# Redesigning a minibinder against TolA, one variant at a time

The target is the cell envelope integrity protein TolA from *Serratia entomophila*, possibly a single domain of it.

Target sequence: MSVIMQAIQSHMSEPERFSGKTCDLKINLDREGKVTSVIAVDGDPLLCEAGIKGMKAADIPAPPDEQTYQAFKASIIEFKPL

Starting binder, a 75-residue minibinder: GSERERNDRIEAIFRRMAARLRELLESASPGQRREVEENLSALERAEREFRQTGTPSPSAMSILFNVFFFLARLA

Co-folded model of the target and the binder:
Amino acid sequence: MSVIMQAIQSHMSEPERFSGKTCDLKINLDREGKVTSVIAVDGDPLLCEAGIKGMKAADIPAPPDEQTYQAFKASIIEFKPL
Amino acid sequence: GSERERNDRIEAIFRRMAARLRELLESASPGQRREVEENLSALERAEREFRQTGTPSPSAMSILFNVFFFLARLA
């Protein structure tokens, strides 16, 4: 189970209803791992809504170095439950 | 320029995380070994896809992000 799905599952009670669905999220992180922006760029509307809420609530560890921060500071990730 | 530098940076991160996962396998408990092996396999596949296409797909970035989070929780 992906780390991102674990964060989102803490926000919702029925994750199996999204089987086979995906959401692409555009995220921005700061050097402390705080999500500074998250928006849906494609995917199932209800899953994307849950994904945005879960990503905003996620406790993401600080990137350990500048290279890692630069890779994650602005990225599009696929959220796919199950 | 800068796009090539970004791609080189991401590739180096894939390799570094794969090396950390292989190191972890040497000390993994039986309960954690399967999860470590699954992360390593996924990461290596995502790296190969990234190198072939030259662009970090949302799926590849999701895998990289998950491995980062997994390793950080163990530290």

Every structure and every outcome below was computed; no laboratory measurement of affinity supports any of them.

## 1. Phenylalanine 69 to asparagine

Residue 69 lies in the binder's third helix, near the end of the chain. In the starting design, its phenylalanine packed on the target's Val3, Ile60 and Pro61. The substitution put a smaller, polar side chain there.

When asparagine was introduced, the complex with the target was predicted to be tighter, and this variant became the template. Asn69 still touched Val3 and Pro61 but gave up Ile60, which the binder's Phe68 now covered along with Ala62. The binder's Arg73 also gained a side-chain hydrogen bond to the backbone of the target's Asp59, while Phe65 lost its contact with Leu29. Position 69 probably does not need a large aromatic, provided its neighbours keep the nonpolar surface covered.

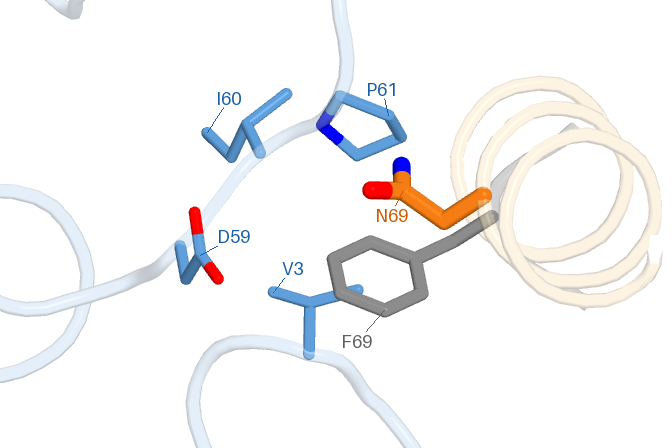
Phenylalanine 69 to asparagine, with the old side chain in gray, the new one in orange, and the target's Val3, Asp59, Ile60 and Pro61 in blue. In every panel, a dashed line is a polar contact in that particular model; the description keeps to bonds found in a majority of the models.

## 2. Arginine 16 to histidine, arginine 73 to lysine

In the template, the binder's Arg16, in the first helix, formed a salt bridge with the target's Asp65 and a hydrogen bond to Gln67. Arg73, in the third helix, bonded to the backbone of Asp59. Both arginines were replaced together.

The double variant's affinity probably stayed level with that of the template, which was kept. His16 made only slight contact with Asp65, but Lys73 preserved the bond to Asp59's backbone and added packing on Pro61. The gain at 73 may have offset the loss at 16, though the pair cannot show this.

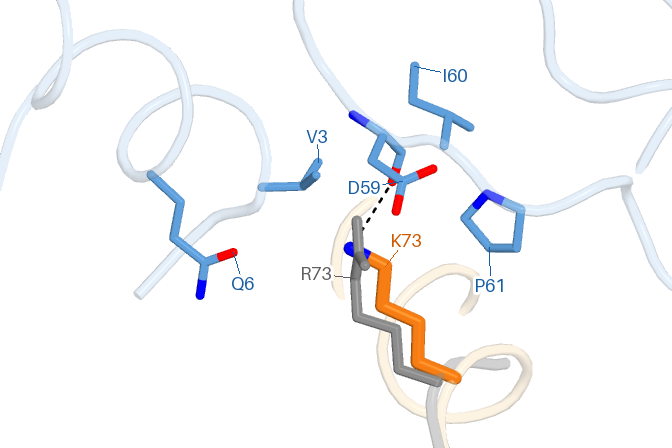
Arginine 73 to lysine, near the target's Val3, Gln6, Asp59, Ile60 and Pro61.

## 3. Alanine 12 to valine, arginine 16 to aspartate, leucine 64 to lysine

The binder's Ala12, in the first helix, made only slight contact with the target's Gln67. Arg16 held its salt bridge to Asp65 and its bond to Gln67, and Leu64, in the third helix, packed on Phe72. This variant changed all three.

Predicted binding by the triple variant trailed that of the template by a wide margin, so the template stayed. The model gave no reliable placement for the new side chains, leaving no new contacts to interpret. Two of the substitutions look unfavourable: aspartate brings negative charge towards the target's acidic Asp65, and lysine puts a charge where leucine had met an aromatic ring. Their shares cannot be separated.

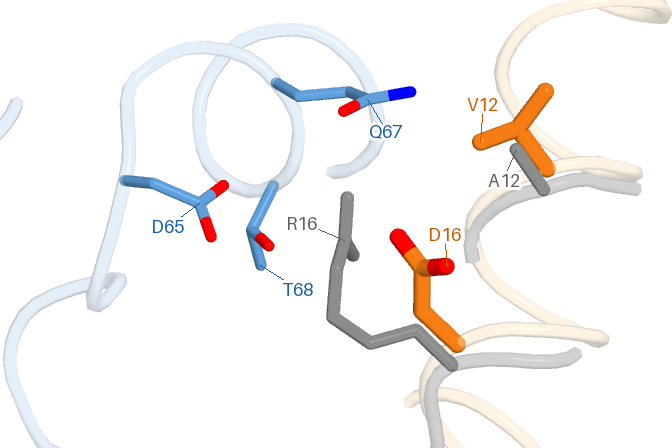
Arginine 16 to aspartate and alanine 12 to valine, near the target's Asp65, Gln67 and Thr68.

## 4. Arginine 6 to tyrosine

The binder's Arg6 sits early in the first helix and had no lasting contact with the target. Tyrosine exchanged its positive charge for an aromatic ring with a hydroxyl group.

The substitution was predicted to make binding no different, and the template kept Arg6. The interface did change: Tyr6 packed on the target's Ala71 and its side chain hydrogen-bonded to that residue's backbone, while the binder's Ile10 also came to rest on Ala71. These additions, on a small target residue, were perhaps too modest to matter by themselves.

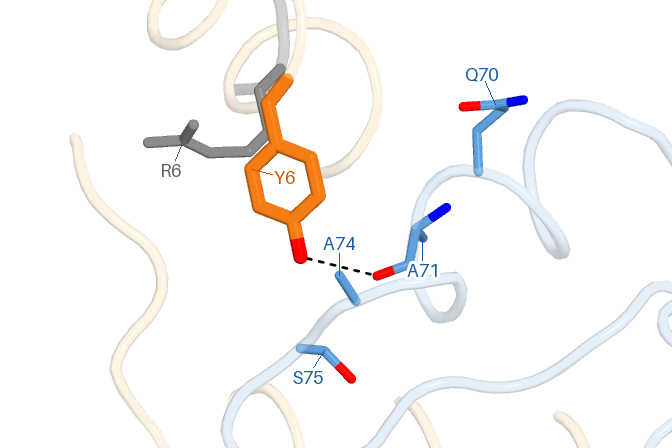
Arginine 6 to tyrosine, near the target's Gln70, Ala71, Ala74 and Ser75.

## 5. Phenylalanine 68 to histidine

Phe68, in the binder's third helix, had one of the widest sets of contacts in the template: the target's Ile60, Pro61, Ala62, Pro63, Pro64, Thr68 and Phe72. Histidine kept a ring there, but a smaller and more polar one.

The substitution left the binder a weaker one by prediction, and the template was retained. His68 packed only on Pro61 and Phe72, and its side chain gained a hydrogen bond to Pro61's backbone. That one bond probably could not repay the nonpolar contact lost across the target's prolines and Ile60.

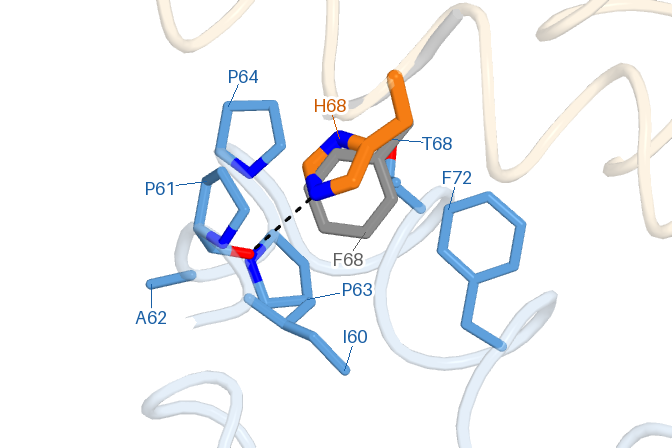
Phenylalanine 68 to histidine, near the target's Ile60, Pro61, Ala62, Pro63, Pro64, Thr68 and Phe72.

## 6. Phenylalanine 65 to glutamate

One helical turn before residue 68, the binder's Phe65 packed on the target's Ile60, Phe72 and Ile77, all nonpolar. Glutamate replaced the aromatic ring with a negatively charged chain.

With this single substitution, predicted binding deteriorated severely against the template, which was unchanged. The modelled complex was too uncertain to assign contacts to Glu65. The likely reason is charge: glutamate would have to give up water to sit among greasy residues that offer it nothing in return.

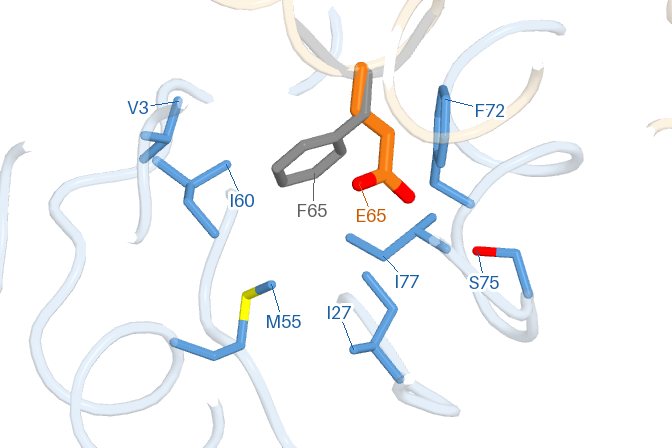
Phenylalanine 65 to glutamate, laid onto the earlier design's pose, near the target's Val3, Met55, Ile60, Phe72 and Ile77.

## 7. Arginine 16 to glutamate, leucine 64 to methionine, phenylalanine 65 to tyrosine

This variant altered three binder residues with known partners: Arg16, paired with the target's Asp65 and Gln67; Leu64, packed on Phe72; and Phe65, packed on Ile60, Phe72 and Ile77. Methionine and tyrosine are fairly close relatives of the residues they replaced, whereas glutamate reverses arginine's charge.

When the three were introduced together, the complex was predicted to be far weaker, and the template stayed in place. Again no trustworthy interface emerged. Glutamate opposite Asp65 would set like charges against each other, a plausible cause, but tyrosine's added hydroxyl among nonpolar residues could also have contributed.

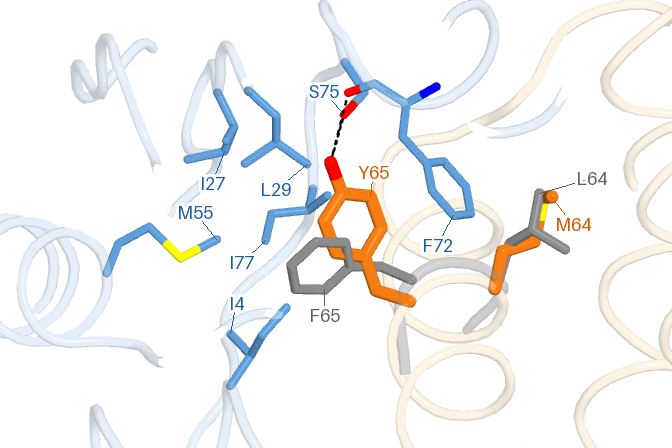
Phenylalanine 65 to tyrosine and leucine 64 to methionine, near the target's Ile4, Leu29, Met55, Phe72 and Ile77.

## 8. Arginine 9 to methionine, leucine 64 to phenylalanine, phenylalanine 65 to lysine

The binder's Arg9, in the first helix, packed on the target's Gln67 and Gln70. Leu64 and Phe65 had their usual partners: Phe72 for the former, and Ile60, Phe72 and Ile77 for the latter. The variant made the first two positions more nonpolar or aromatic and the third positively charged.

The triple variant's affinity probably sank far below that of the template, which carried on unaltered. The new side chains could not be placed with confidence. Lysine 65 is the natural suspect, since a charge would again face nonpolar residues, but the other two substitutions were not tested apart from it.

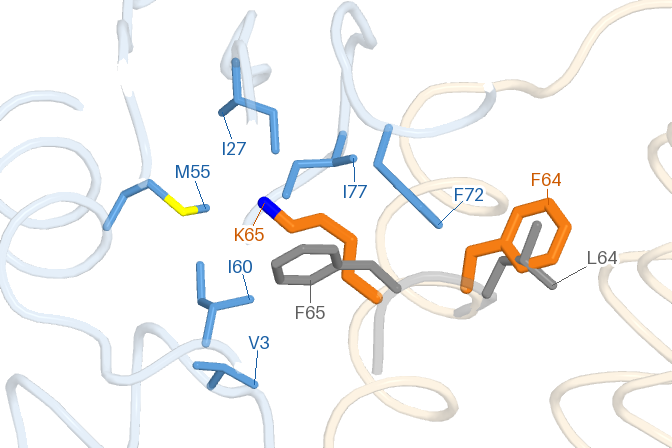
Phenylalanine 65 to lysine and leucine 64 to phenylalanine, laid onto the earlier design's pose, near the target's Val3, Met55, Ile60, Phe72 and Ile77.

## 9. Methionine 61 to alanine, serine 62 to lysine

These neighbours lie near the start of the binder's third helix. Met61 packed on the target's Phe72. Ser62 packed on Glu78 and hydrogen-bonded through its side chain to that residue's backbone. Alanine shortened the first side chain, and lysine lengthened and charged the second.

Predicted binding by the double variant trailed that of the template by a large margin, and the template was kept. No dependable contacts could be read from the model. Alanine is probably too small to replace methionine's cover over Phe72, but lysine's contribution remains unknown.

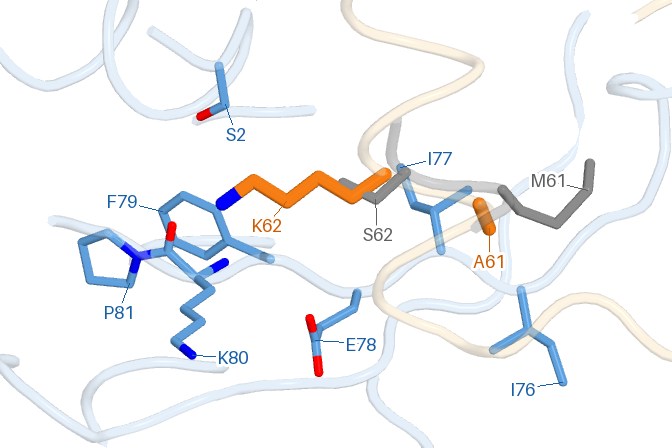
Methionine 61 to alanine and serine 62 to lysine, laid onto the earlier design's pose, near the target's Ser2, Ile76, Ile77 and Glu78.

## 10. Arginine 16 to tyrosine, arginine 73 to histidine

The same two arginines as in the second variant were exchanged, this time for aromatic residues. In the template, Arg16 engaged the target's Asp65 and Gln67, and Arg73 bonded to the backbone of Asp59.

The pair was predicted to make binding weaker, so both arginines remained in the template. Tyr16 made only a slight contact with Asp65, and His73 packed on Pro61 without the bond to Asp59. Losing both sets of polar links at once may explain the drop; the histidine and lysine pair had kept the one at 73.

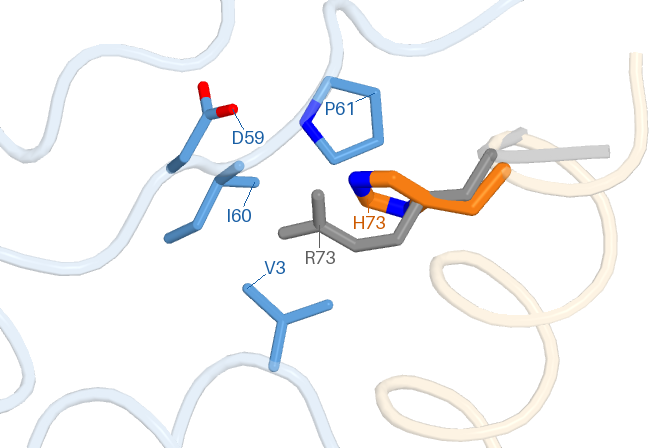
Arginine 73 to histidine, near the target's Val3, Asp59, Ile60 and Pro61.

## 11. Arginine 20 to serine, serine 62 to alanine, phenylalanine 68 to tryptophan

The binder's Arg20, in the first helix, had no stable contact with the target. Ser62 packed on Glu78 and bonded to its backbone. Phe68 covered Ile60, the prolines at 61, 63 and 64, Ala62, Thr68 and Phe72. Tryptophan enlarged that aromatic surface.

The triple substitution left the binder a stronger one by prediction, and all three changes entered the template. Trp68 reached Leu29 while keeping every earlier contact except Ala62. Ala62 of the binder still packed on Glu78 without the hydrogen bond, Arg9 added Ala71, and Arg73 lost its bond to Asp59. A larger aromatic suits this nonpolar surface and may have driven the gain, although the variant does not isolate it.

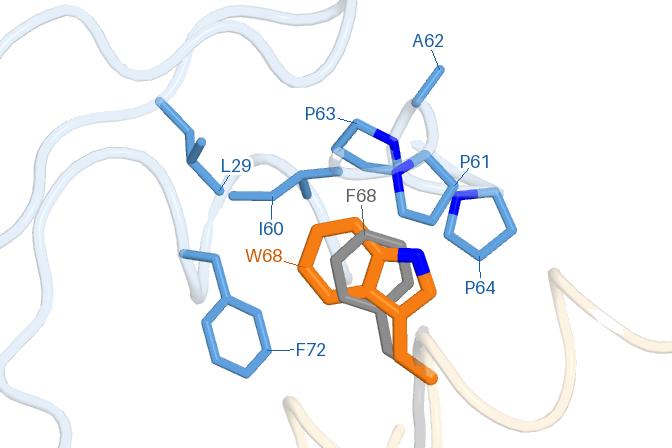
Phenylalanine 68 to tryptophan, near the target's Leu29, Ile60, Pro61, Ala62, Pro63, Pro64 and Phe72.

## 12. Arginine 9 to glutamine, methionine 61 to glutamine, arginine 73 to lysine

In the new template, the binder's Arg9 packed on the target's Gln67, Gln70 and Ala71, Met61 packed on Phe72, and Arg73 only brushed Met1 and Val3. All three were replaced.

With this set, predicted binding deteriorated greatly versus the template, which was not changed. Gln9 kept only Gln67, and Lys73 made slight contact with Gln6. Gln61 exchanged its packing on Phe72 for a side-chain hydrogen bond to Ile76's backbone. Elsewhere, Arg6 and Arg16 gained hydrogen bonds, to Ala71's backbone and to Thr68, but Trp68 lost Pro61. Polar glutamine was probably a poor substitute for methionine against an aromatic ring, though the three effects remain entangled.

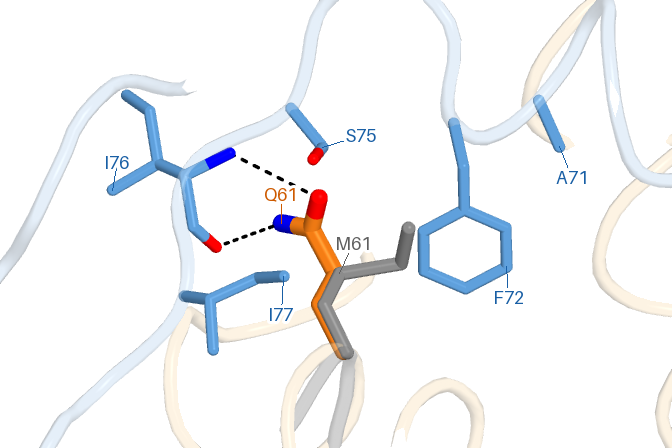
Methionine 61 to glutamine, near the target's Ala71, Phe72, Ser75, Ile76 and Ile77.

## 13. Arginine 6 to tyrosine, arginine 9 to isoleucine

Tyrosine 6 returned, now on the newer template and alongside a second substitution. Arg6 still lacked a lasting partner, while Arg9 packed on the target's Gln67, Gln70 and Ala71.

When both were introduced, the complex was predicted to be tighter, and the pair joined the template. Tyr6 again packed on Ala71 and hydrogen-bonded to its backbone, with Ile10 also touching Ala71. Ile9 kept only Gln67. Tyrosine 6 alone had made no difference in the earlier template, so isoleucine, the pairing or the altered background may matter. The contact changes do not settle which.

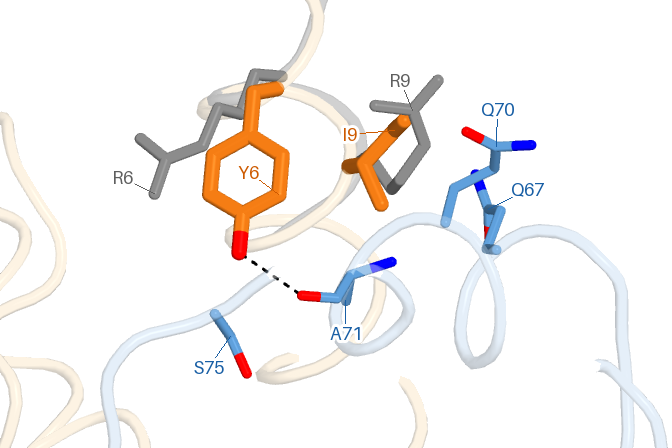
Arginine 9 to isoleucine and arginine 6 to tyrosine, near the target's Gln67, Gln70, Ala71 and Ser75.

## 14. Isoleucine 13 to valine, methionine 17 to phenylalanine

Both residues lie in the binder's first helix. Ile13 packed on the target's Gln67, and Met17 had no stable contact. Valine is slightly smaller than isoleucine; phenylalanine brought an aromatic ring to position 17.

The double variant's affinity probably stayed level with the template's, and the template was retained. Val13 still packed on Gln67, while Phe17 only grazed Thr68. Ile9 gained Gln70 and Ala71, and Arg16 packed on Asp65, but Asn66 lost Ser2 and Asn69 lost Val3. These small gains and losses may have cancelled.

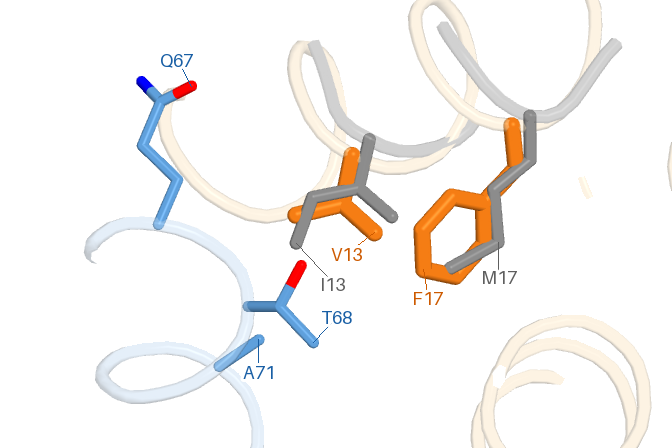
Isoleucine 13 to valine and methionine 17 to phenylalanine, near the target's Gln67, Thr68 and Ala71.

## 15. Serine 29 to threonine, threonine 55 to glutamate, asparagine 69 to histidine

Ser29 and Thr55 sit in binder loops, without lasting contact with the target. Asn69 packed on Val3 and Pro61.

Predicted binding by the triple variant resembled that of the template, which went forward unchanged. The loop residues still had no stable partners. His69 kept both contacts and added Ile60, Ile9 gained Gln70, and Arg73's side chain bonded to Met1's backbone. The added contact at 69 brought no visible benefit, perhaps because this position contributes little.

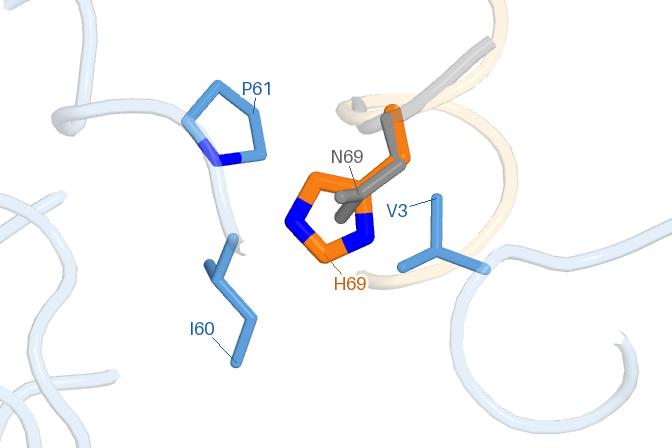
Asparagine 69 to histidine, near the target's Val3, Ile60 and Pro61.

## 16. Tyrosine 6 to phenylalanine, proline 58 to tyrosine

The first substitution removed only the hydroxyl from Tyr6, which packed on Ala71 and bonded to its backbone. The second replaced Pro58, at the start of the binder's third helix. That proline packed on the target's Asp24, Ile76 and Glu78, and its backbone hydrogen-bonded to the backbone of Glu78.

The pair was predicted to make binding much weaker, and the template kept both residues. No reliable new interface was available. Phenylalanine cannot form tyrosine's side-chain hydrogen bond, but the bulk of tyrosine at 58 may be the larger problem; the pair leaves this open.

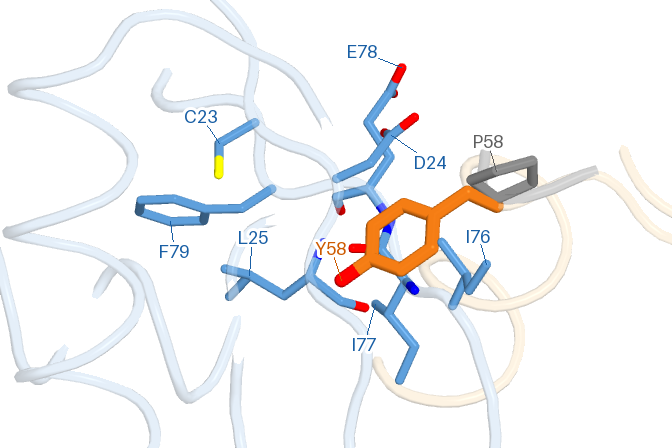
Proline 58 to tyrosine, laid onto the earlier design's pose, near the target's Asp24, Ile76, Ile77 and Glu78.

## 17. Isoleucine 13 to valine

This substitution was now made alone. Ile13 packed on the target's Gln67, and valine offered a slightly smaller nonpolar side chain.

The change left the binder an equally good one by prediction, so isoleucine stayed. Val13 kept the contact with Gln67, and Ile9 again reached Gln70 and Ala71. Valine probably preserves enough nonpolar surface for this position.

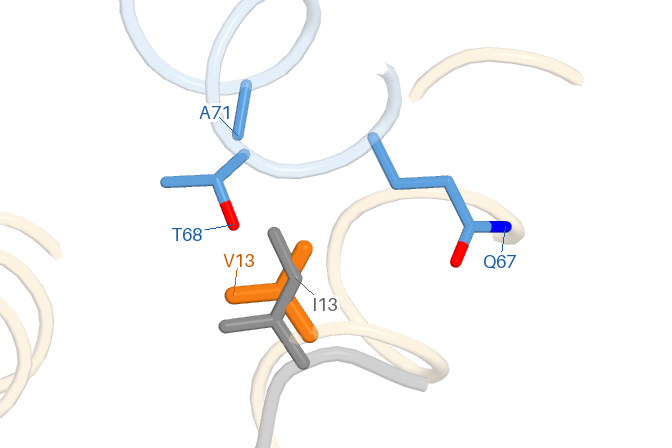
Isoleucine 13 to valine, near the target's Gln67, Thr68 and Ala71.

## The overall best design

The best design was the thirteenth variant, predicted to bind far more strongly than the starting binder. It combined tyrosine 6, isoleucine 9, serine 20, alanine 62, tryptophan 68 and asparagine 69.

Final binder sequence: GSEREYNDIIEAIFRRMAASLRELLESASPGQRREVEENLSALERAEREFRQTGTPSPSAMAILFNVWNFLARLA

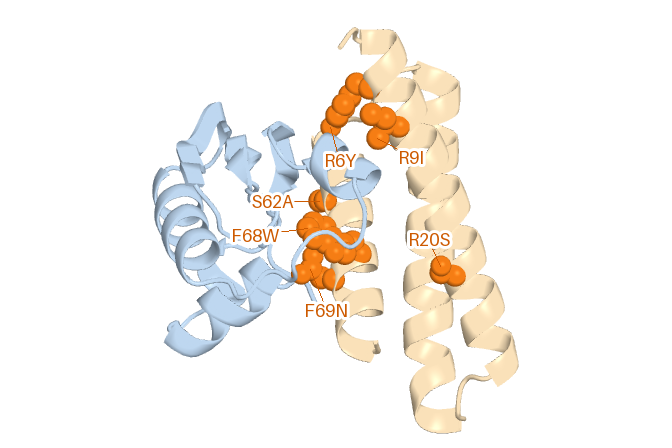
The whole final complex, with the target in pale blue, the binder in pale orange, and the side chains that differ from the start as orange spheres.

## What this target wants from a binder

The predictions favor a third helix that presents a broad nonpolar face to the target's Ile60, Phe72, Ile77 and nearby prolines. Position 68 calls for a large aromatic: histidine was weaker there, while tryptophan appeared in an improved combination. Position 65 favors phenylalanine. Glutamate alone was severely damaging, and lysine and tyrosine both occurred in failed combinations.

Methionine 61 and leucine 64 both cover Phe72 and are best kept nonpolar, though no substitution at either was tested alone. Proline 58 also merits caution, since its only replacement came in a much weaker pair. Position 69 is more forgiving: asparagine served better than phenylalanine, and histidine was tolerated.

On the first helix, arginine 16 suits the acidic Asp65. Histidine was tolerated alongside lysine 73, but aspartate and glutamate appeared only in much weaker sets, so negative charge is best avoided there. Tyrosine 6 and isoleucine 9 were favored together, without proof of what each contributes, and position 13 accepts either isoleucine or valine.

Above all, the predictions favor keeping charge out of the nonpolar centre, placing positive charge near Asp65, and valuing a well-matched nonpolar surface over an isolated new hydrogen bond.